Q: What surface does this antibody Fv cover on its target, the addiction module toxin RelE from Bacteroidota?

A: The modelled site spans a helix near the N-terminus, several strands with their neighboring loops, and the C-terminal tail. All structures and binding outcomes here are computed predictions, and none is an experimental measurement.

Q: The target sequence is: MARRLIWSVEARNSRKSIFDYWNNRNKSKVYSRKLNLLFNTNLKIVIQLPESGKPTFREDTKFIIVSHFEVFYKITPNEIVVLDIWDTRQNPENFQIK

The starting Fv is: VH: EVQLVQSGAEVKKPGESLKISCKGSGYFLPFEFIGWVRQMPGKGLEWMGYINLDTSTTRYSEKFKVQVTISADKSISTAYLQWSSLKASDTAMYYCARRRKIVPLAHAFDVWGQGTLVTVSS VL: DIVMTQTPLSLSVTPGQPASISCRSSQSLLNSDGDNLLHWYLQKPGQSPQLLIYEASNRYSGVPDRFSGSGSGTDFTLKISRVEAEDVGVYYCMQGLQLPPTFGQGTKVEIK

Computed backbone of the complex, before any changes:
């Protein structure tokens, strides 16, 4: 009776953007394949222990850290829904100011 | 799916105050930036400023810094744009738009609200 | 502020024909990582803007492959390989390198 793992549209777009960026920069898929395995491995742990993630302001939503990414997920009775992935090393407030 | 839903059109007189809203729906929007963009009738797009919904930190275009206030209510995933005293020259369409905290989208606006038309006339 | 200049400002295209829009910035849009922080938006009639191309050449999710972006530094191009009726509207480039982000004047694309 394990919950199903569902990737939301937003999460799939974020994952694709992350993979596209690194594939293009590295001219290789090696890192993105490793990263994909890391996401899937850690999300299998979440399926077994849904409440083990770090809390958010929403009771049904938690996150885990995978490498330098925060992976946000929602817990329902039947599903773990991956909501988004954030890069912890990226700060959008680092616009070049003139 | 993530959406930005803005408050409805406003018809105002010069000197009146106004506060319009931009509410995120679909999931945990407060971990993102909301920017405000003005489009005067028949004109292009002008960035006004942004708010980091997580920290409430704001940045303004120098053009708009003293004319408007950007704020947020994190608990309801809502950003606000506010005037203390409207002028006829404030007549425009106002959009909110999301900036993501992920590479490579961190510097682009990927989700836009439907816009709020503000008309200021005597 | 970085000035963004689009040409042409208006374009009338026969359906099925290609279209090309140029965007030039007053400063290089390359950041320290070598990414071009130039984005393209389409505003269809009566609608809000929508993201088409980010970082000069990457199609946003759901954008048809007839849209492509190219260029680097200060000179950028958006191409539509075969214009369709649904592609009408105003196209804007935007730089995301410096505050304030700035937009080009827009290019209105119409069908003949």
């Amino acid at each position: 009776m394990a919950r199903r793992l569902i990737w939301s549209v937003e999460a799939r777009n974020s994952r694709k953007s992350i993979f596209d960026y690194w594939n293009n920069r590295n001219k290789s898929k090696v890192y993105s394949r490793k990263l994909n395995l890391l996401f899937n491995t850690n999300l299998k742990i979440v399926i077994q222990l849904p409440e083990s993630g770090k809390p958010t302001f929403r009771e049904d939503t938690k996150f885990i850290i995978v490498s330098h990414f925060e992976v946000f997920y929602k817990i329902t009775p039947n599903e773990i829904v991956v909501l988004d992935i954030w890069d912890t090393r990226q700060n959008p407030e680092n616009f070049q100011i003139k | 799916e993530v959406q930005l839903v803005q408050s409805g059109a406003e018809v105002k007189k010069p000197g009146e105050s106004l506060k319009i809203s931009c509410k995120g729906s679909g999931y945990f929007l407060p971990f993102e930036f909301i920017g405000w963009v003005r489009q005067m009738p028949g004109k292009g797009l002008e960035w006004m400023g942004y708010i980091n919904l997580d920290t409430s930190t704001t940045r303004y275009s120098e053009k708009f810094k003293v004319q408007v206030t950007i704020s947020a209510d994190k608990s309801i995933s809502t950003a606000y744009l506010q005037w203390s005293s409207l002028k006829a020259s404030d007549t425009a369409m106002y959009y909110c738009a999301r900036r993501r905290k992920i590479v490579p989208l961190a510097h682009a606006f990927d989700v836009w609200g439907q816009g709020t038309l503000v008309t200021v006339s005597s | 502020d970085i000035v963004m200049t689009q040409t042409p400002l208006s374009l009338s295209v026969t359906p099925g024909q290609p279209a090309s829009i140029s965007c030039r910035s007053s400063q290089s849009l390359l950041n320290s990582d070598g990414d071009n922080l130039l984005h393209w938006y389409l505003q269809k009639p009566g609608q809000s803007p929508q993201l088409l191309i980010y970082e000069a050449s990457n199609r946003y999710s759901g954008v048809p492959d007839r849209f492509s972006g190219s260029g680097s530094g200060t000179d950028f191009t958006l191409k539509i390989s075969r214009v369709e009726a649904e592609d009408v509207g105003v196209y804007y480039c935007m730089q995301g390198l410096q505050l304030p982000p700035t937009f080009g004047q827009g290019t209105k694309v119409e069908i003949k």

How are their residues told apart?

A: Binder residues carry VH or VL, and unprefixed residues belong to RelE. Numbering is sequential along each chain. Every variant is made from the working design, meaning the best so far.

Q: What does VL L99Y do in CDR-L3?

A: The starting Fv has no reliable placement on RelE, so the leucine's contacts are unknown. The mutation is predicted to stabilize the complex and enters the working design. Tyrosine hydrogen-bonds to the backbone of P92, which a leucine side chain cannot do, and this probably helps anchor the tail.

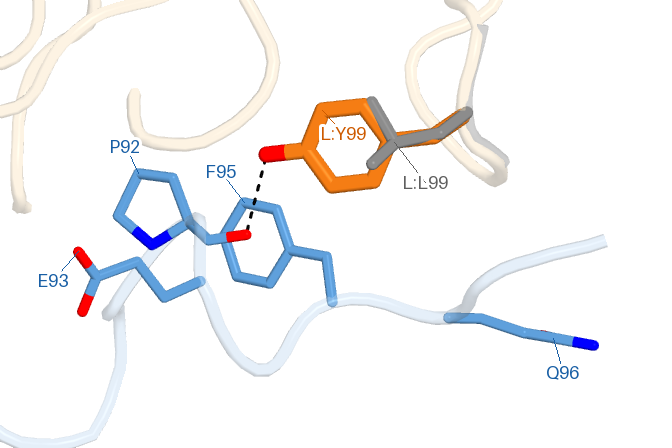
VL L99Y near P92, E93, F95 and Q96, with the old binder laid onto the new pose, the old side chain gray, the new one orange and target residues blue. The close-ups each come from a single predicted structure, whose polar contacts are dashed; the discussion ignores those that don't recur across predictions.

Q: And VH A106W, in CDR-H3?

A: The alanine only grazes Q90 and F95. Tryptophan is predicted to destabilize the complex, so alanine stays. The variant cannot be placed reliably, perhaps because the indole needs more room than this spot offers.

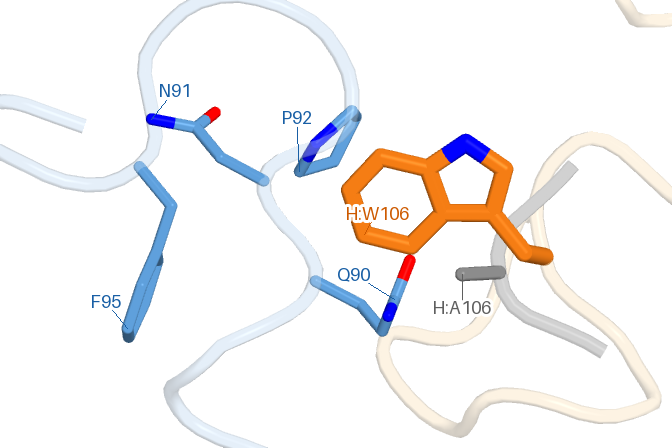
VH A106W beside Q90, N91, P92 and F95.

Q: How does VH F33L fare in CDR-H1?

A: The phenylalanine rests against P92 and E93. A large destabilization is predicted, and the mutation is dropped. No dependable binding mode remains, which suggests that branched leucine cannot replace a flat ring against the proline.

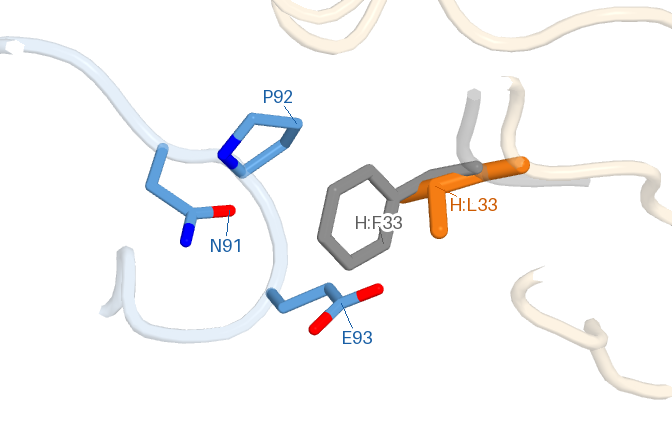
VH F33L with N91, P92 and E93.

Q: What about VH Y50D, in CDR-H2?

A: This tyrosine lies against E93. Aspartate is predicted to destabilize the complex greatly and is not kept. The Fv again lacks a clear placement. The mutation probably both removes packing and brings a negative charge close to the glutamate.

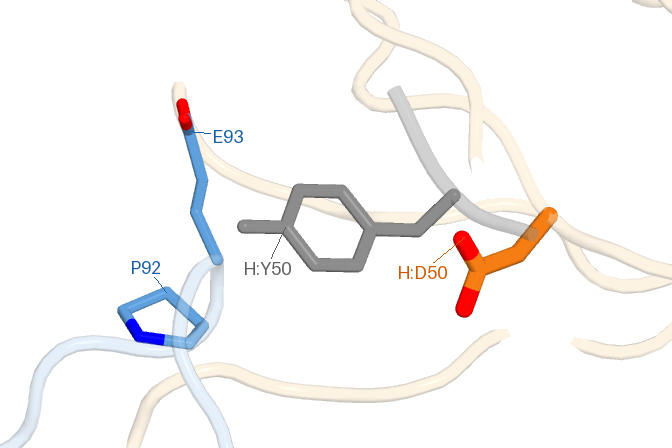
VH Y50D near P92 and E93.

Q: What happens with VH K101P, in CDR-H3?

A: The lysine contacts W86, and its backbone hydrogen-bonds to that of D87. Proline is predicted to stabilize the complex and is carried forward. It preserves both interactions and adds packing against Q90. The positive charge seems unnecessary here, with a nonpolar side chain fitting better.

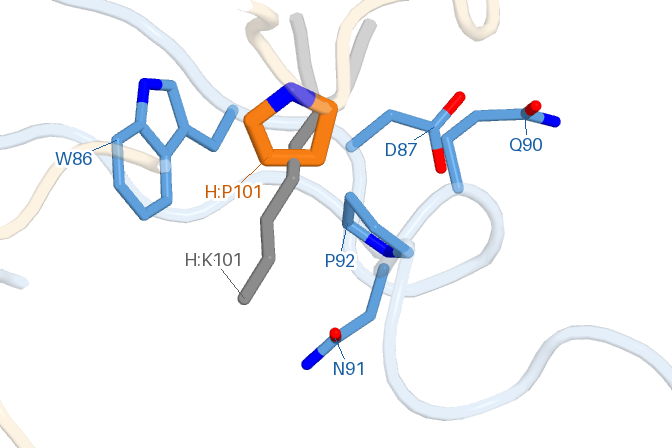
VH K101P among W86, D87, Q90 and P92.

Q: And VH F33Y?

A: The phenylalanine still sits on P92 and E93. The prediction is a less stable complex, leaving the working design unchanged. Tyrosine keeps the packing and hydrogen-bonds to N91 and E93, but VH N52 loses its bond to E93. The new bonds may not repay that loss and the cost of taking a hydroxyl out of water.

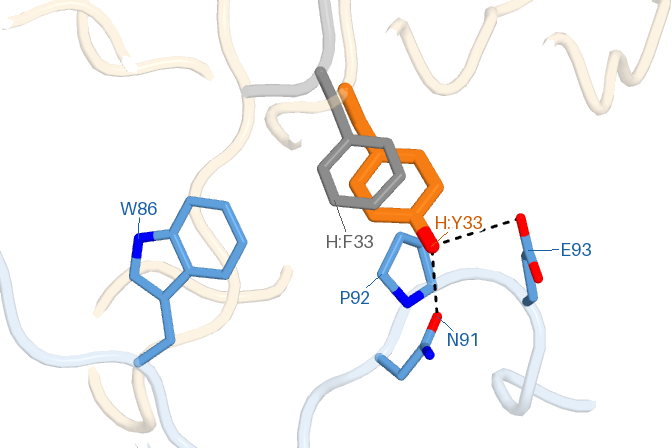
VH F33Y with W86, N91, P92 and E93.

Q: What comes of combining VH F31K + F33Y + P104G?

A: In CDR-H1, VH F31 touches T56, F57, F72 and W86, while VH F33 touches P92 and E93. In CDR-H3, VH P104 meets S17 and Y21. Together the mutations are predicted to stabilize the complex, and all three are adopted. The lysine retains F72 and W86, the tyrosine retains P92 and E93, and the glycine makes no lasting contact. Elsewhere, VH R99 gains packing against F95. Glycine may let the loop settle differently, but no single mutation can take the credit. Since VH F33Y was unfavorable alone, it is either helped or outweighed by its partners.

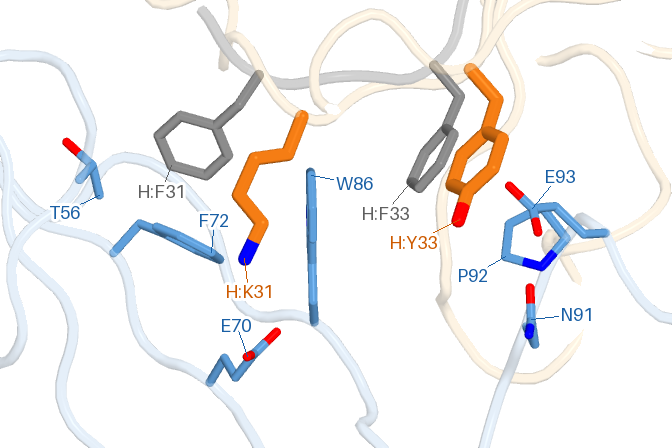
VH F31K + F33Y with T56, E70, F72, W86, P92 and E93.

Q: What does VH V103A do in CDR-H3?

A: Valine leans on Y21 and Q90. Trimming it is predicted to destabilize the complex, so it stays. Alanine reaches the same residues but presumably buries less of their surface.

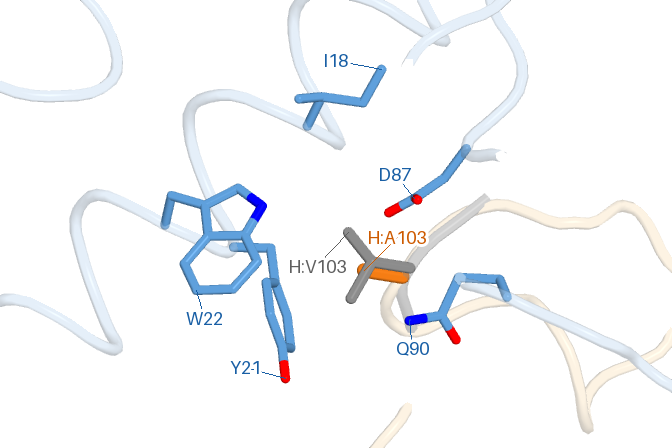
VH V103A near I18, Y21, W22 and Q90.

Q: And VH K31R?

A: The lysine lies along F72 and W86. Predicted stability is about the same, and lysine is retained. Arginine keeps that packing and forms a salt bridge with E70, whose benefit may be offset by the cost of desolvating the charges.

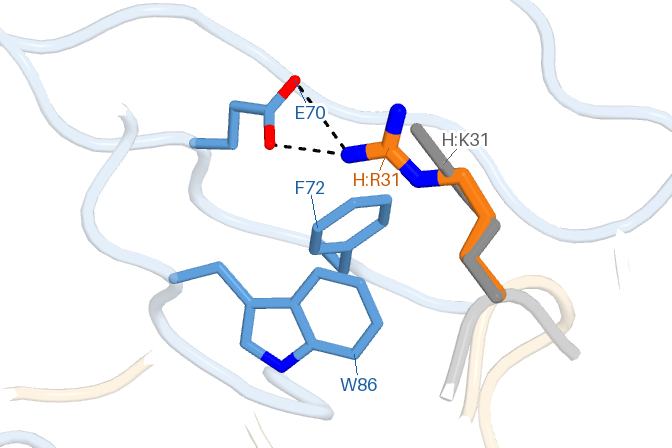
VH K31R beside E70, F72 and W86.

Q: How about the opposite exchange in CDR-H3, VH R100K?

A: Arginine forms salt bridges with E10 and D84 and a hydrogen bond with S14. Lysine is predicted to stabilize the complex and joins the working design. It holds on to E10 and S14 but lacks the D84 bridge in this variant, so the contacts do not explain the gain.

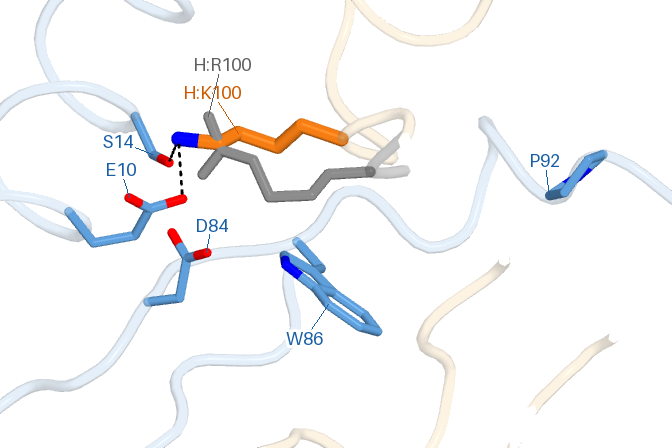
VH R100K with E10, S14, D84 and W86.

Q: What follows from VL D35N, in CDR-L1?

A: The aspartate packs against Y21, hydrogen-bonds to it and forms a salt bridge with R25. The amide is predicted to destabilize the complex and is discarded. Only the hydrogen bond survives. As the two side chains are similar in size, the missing charge is the likely cause.

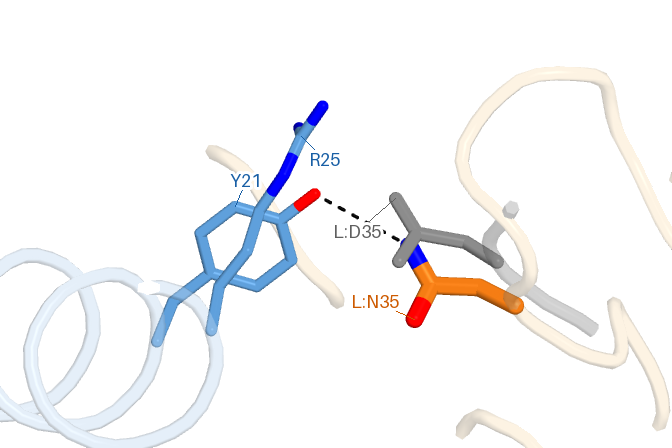
VL D35N facing Y21 and R25.

Q: And VH T57R, in CDR-H2?

A: Threonine touches E93. The mutation leaves predicted stability essentially unchanged and is not taken up. Arginine adds a salt bridge to that contact, but immobilizing such a flexible side chain may cost as much as the pairing returns.

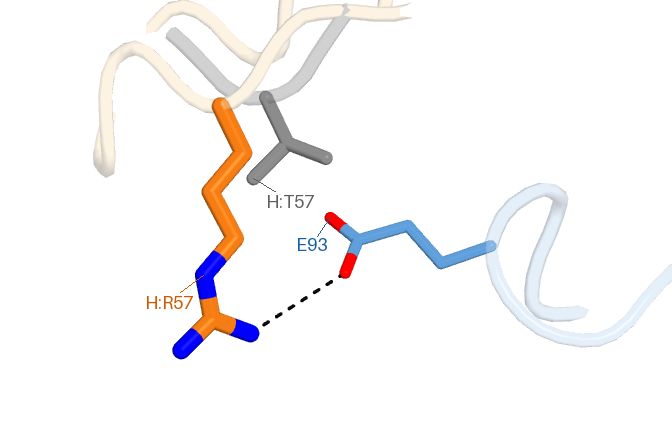
VH T57R next to E93.

Q: What about VH L29V + VH N52K + VL Y99S?

A: VH L29, in CDR-H1, nestles against F72, L83, D84 and W86. VH N52, in CDR-H2, just brushes E93, and VL Y99 bonds to the P92 backbone. This combination is predicted to destabilize the complex, and none of it is kept. Valine reaches only F72 and W86, lysine hardly engages E93, and serine touches F95 without the P92 bond. Packing shifts elsewhere too: VH K100 gains W86 and VH P101 and VH A106 gain P92, while VH T57 loses E93 and VH A106 and VH H107 lose F95. The shorter valine and the missing bond are plausible causes, though their effects cannot be separated.

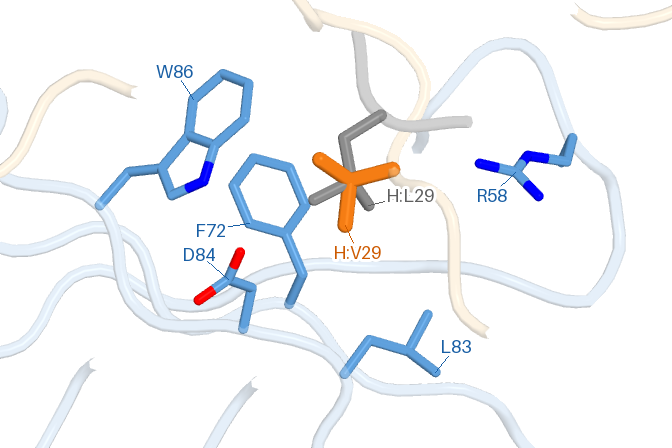
VH L29V among F72, L83, D84 and W86.

Q: How does VL D35M compare with the working design?

A: Aspartate engages Y21 and R25 as before. Destabilization is predicted, so it remains. Methionine packs against Y21 with neither the hydrogen bond nor the salt bridge. Both neutral replacements thus point to a preference for negative charge near R25.

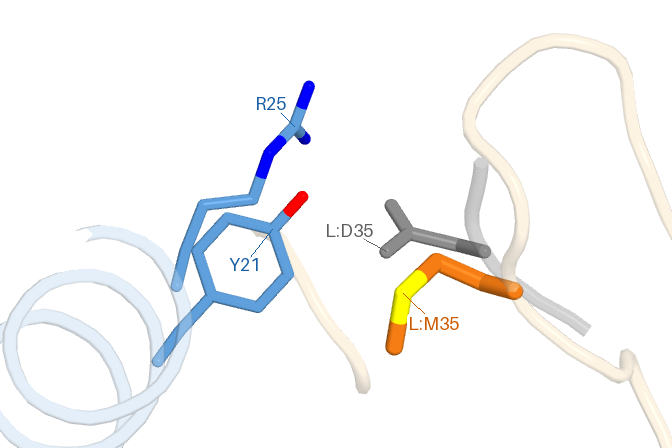
VL D35M with Y21 and R25.

Q: And VL Y99W?

A: Tyrosine donates its hydrogen bond to the P92 backbone. The larger ring is predicted to destabilize the complex and is set aside. Tryptophan rests on F95, and VL L97 and VL Q98 gain hydrogen bonds to Q96. However, the P92 bond disappears, along with the bond from VH Y33 to N91 and the packing of VH T57 on E93 and VH A106 on F95. Tyrosine's well-placed hydroxyl appears to matter more than ring size.

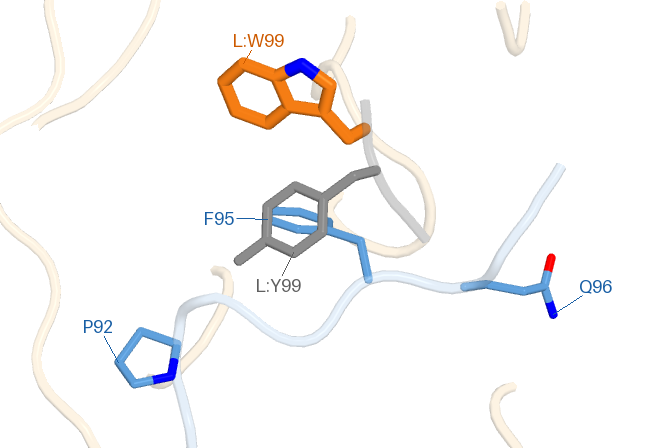
VL Y99W beside P92, F95 and Q96.

Q: What does VH Y27H do in CDR-H1?

A: The tyrosine contacts L83. The change is predicted to be roughly neutral, and tyrosine stays. Histidine also contacts L83, so either ring seems adequate, although VH T57 loses its packing on E93 and VH A106 its packing on F95.

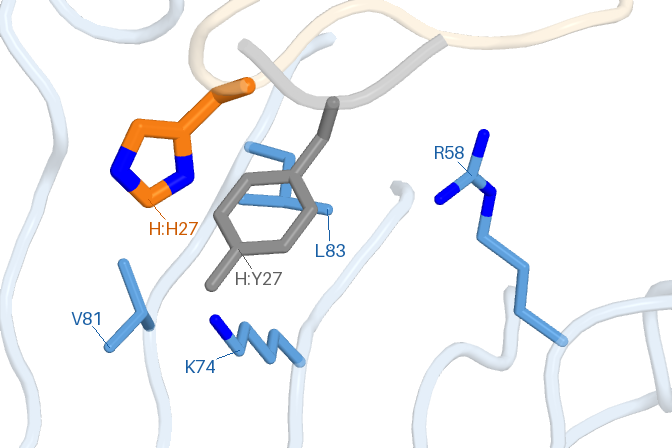
VH Y27H near the target's R58, K74, V81 and L83.

Q: And VH P101L?

A: Proline touches W86 and Q90 and shares a backbone hydrogen bond with D87. Leucine is predicted to stabilize the complex and is adopted. It keeps W86 and the D87 bond while exchanging Q90 for P92. VH R59 gains a hydrogen bond to the E93 backbone and VL Q98 packs against the target's K98, while VH V103 loses Q90. Since leucine surpasses proline, which surpassed lysine, nonpolar fit probably matters more here than rigidity.

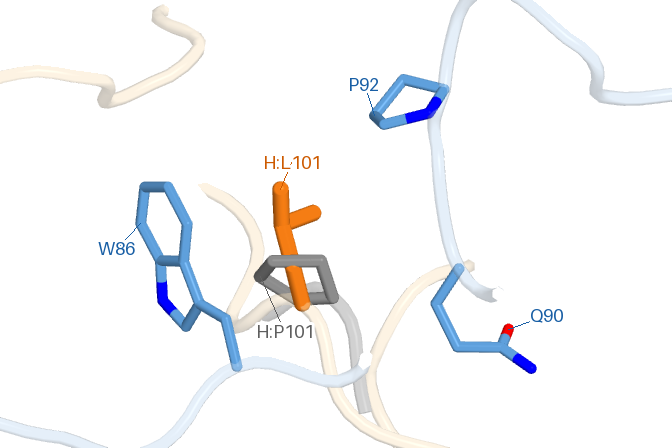
VH P101L with W86, Q90 and P92.

Q: Which design is best overall?

A: This working design, carrying VL L99Y and VH F31K + F33Y + R100K + K101L + P104G. It is predicted to form a far more stable complex than the starting Fv, with a confidently modelled interface.

Its sequence is: VH: EVQLVQSGAEVKKPGESLKISCKGSGYFLPKEYIGWVRQMPGKGLEWMGYINLDTSTTRYSEKFKVQVTISADKSISTAYLQWSSLKASDTAMYYCARRKLIVGLAHAFDVWGQGTLVTVSS VL: DIVMTQTPLSLSVTPGQPASISCRSSQSLLNSDGDNLLHWYLQKPGQSPQLLIYEASNRYSGVPDRFSGSGSGTDFTLKISRVEAEDVGVYYCMQGLQYPPTFGQGTKVEIK

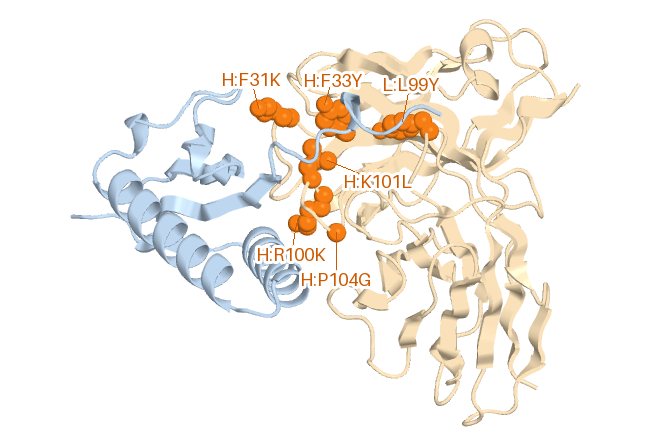
The whole final complex, with RelE pale blue, the Fv pale orange and side chains that differ from the start as orange spheres.

Q: So what does this target want from a binder?

A: On the strands around F72 and W86, the predictions favor nonpolar packing. Leucines supply it at VH 29 and VH 101, the latter also pairing its backbone with D87, while lysine or arginine at VH 31 can lie along the rings and reach E70.

Along the tail, they favor tyrosine at VL 99 for the P92 backbone, aromatic rings at VH 33 and VH 50, and a small residue at VH 106. On the helix, they favor lysine at VH 100 near E10 and S14, valine over alanine at VH 103 against Y21, and aspartate at VL 35 near Y21 and R25, although VL D33 makes the R25 salt bridge in the final model.

The largest predicted penalties come from replacing the ring at VH 33 with leucine or the one at VH 50 with aspartate. Tryptophan at VH 106 or VL 99 and a neutral residue at VL 35 are also disfavored, and adding a salt bridge through arginine at VH 31 or VH 57 brings no clear predicted gain.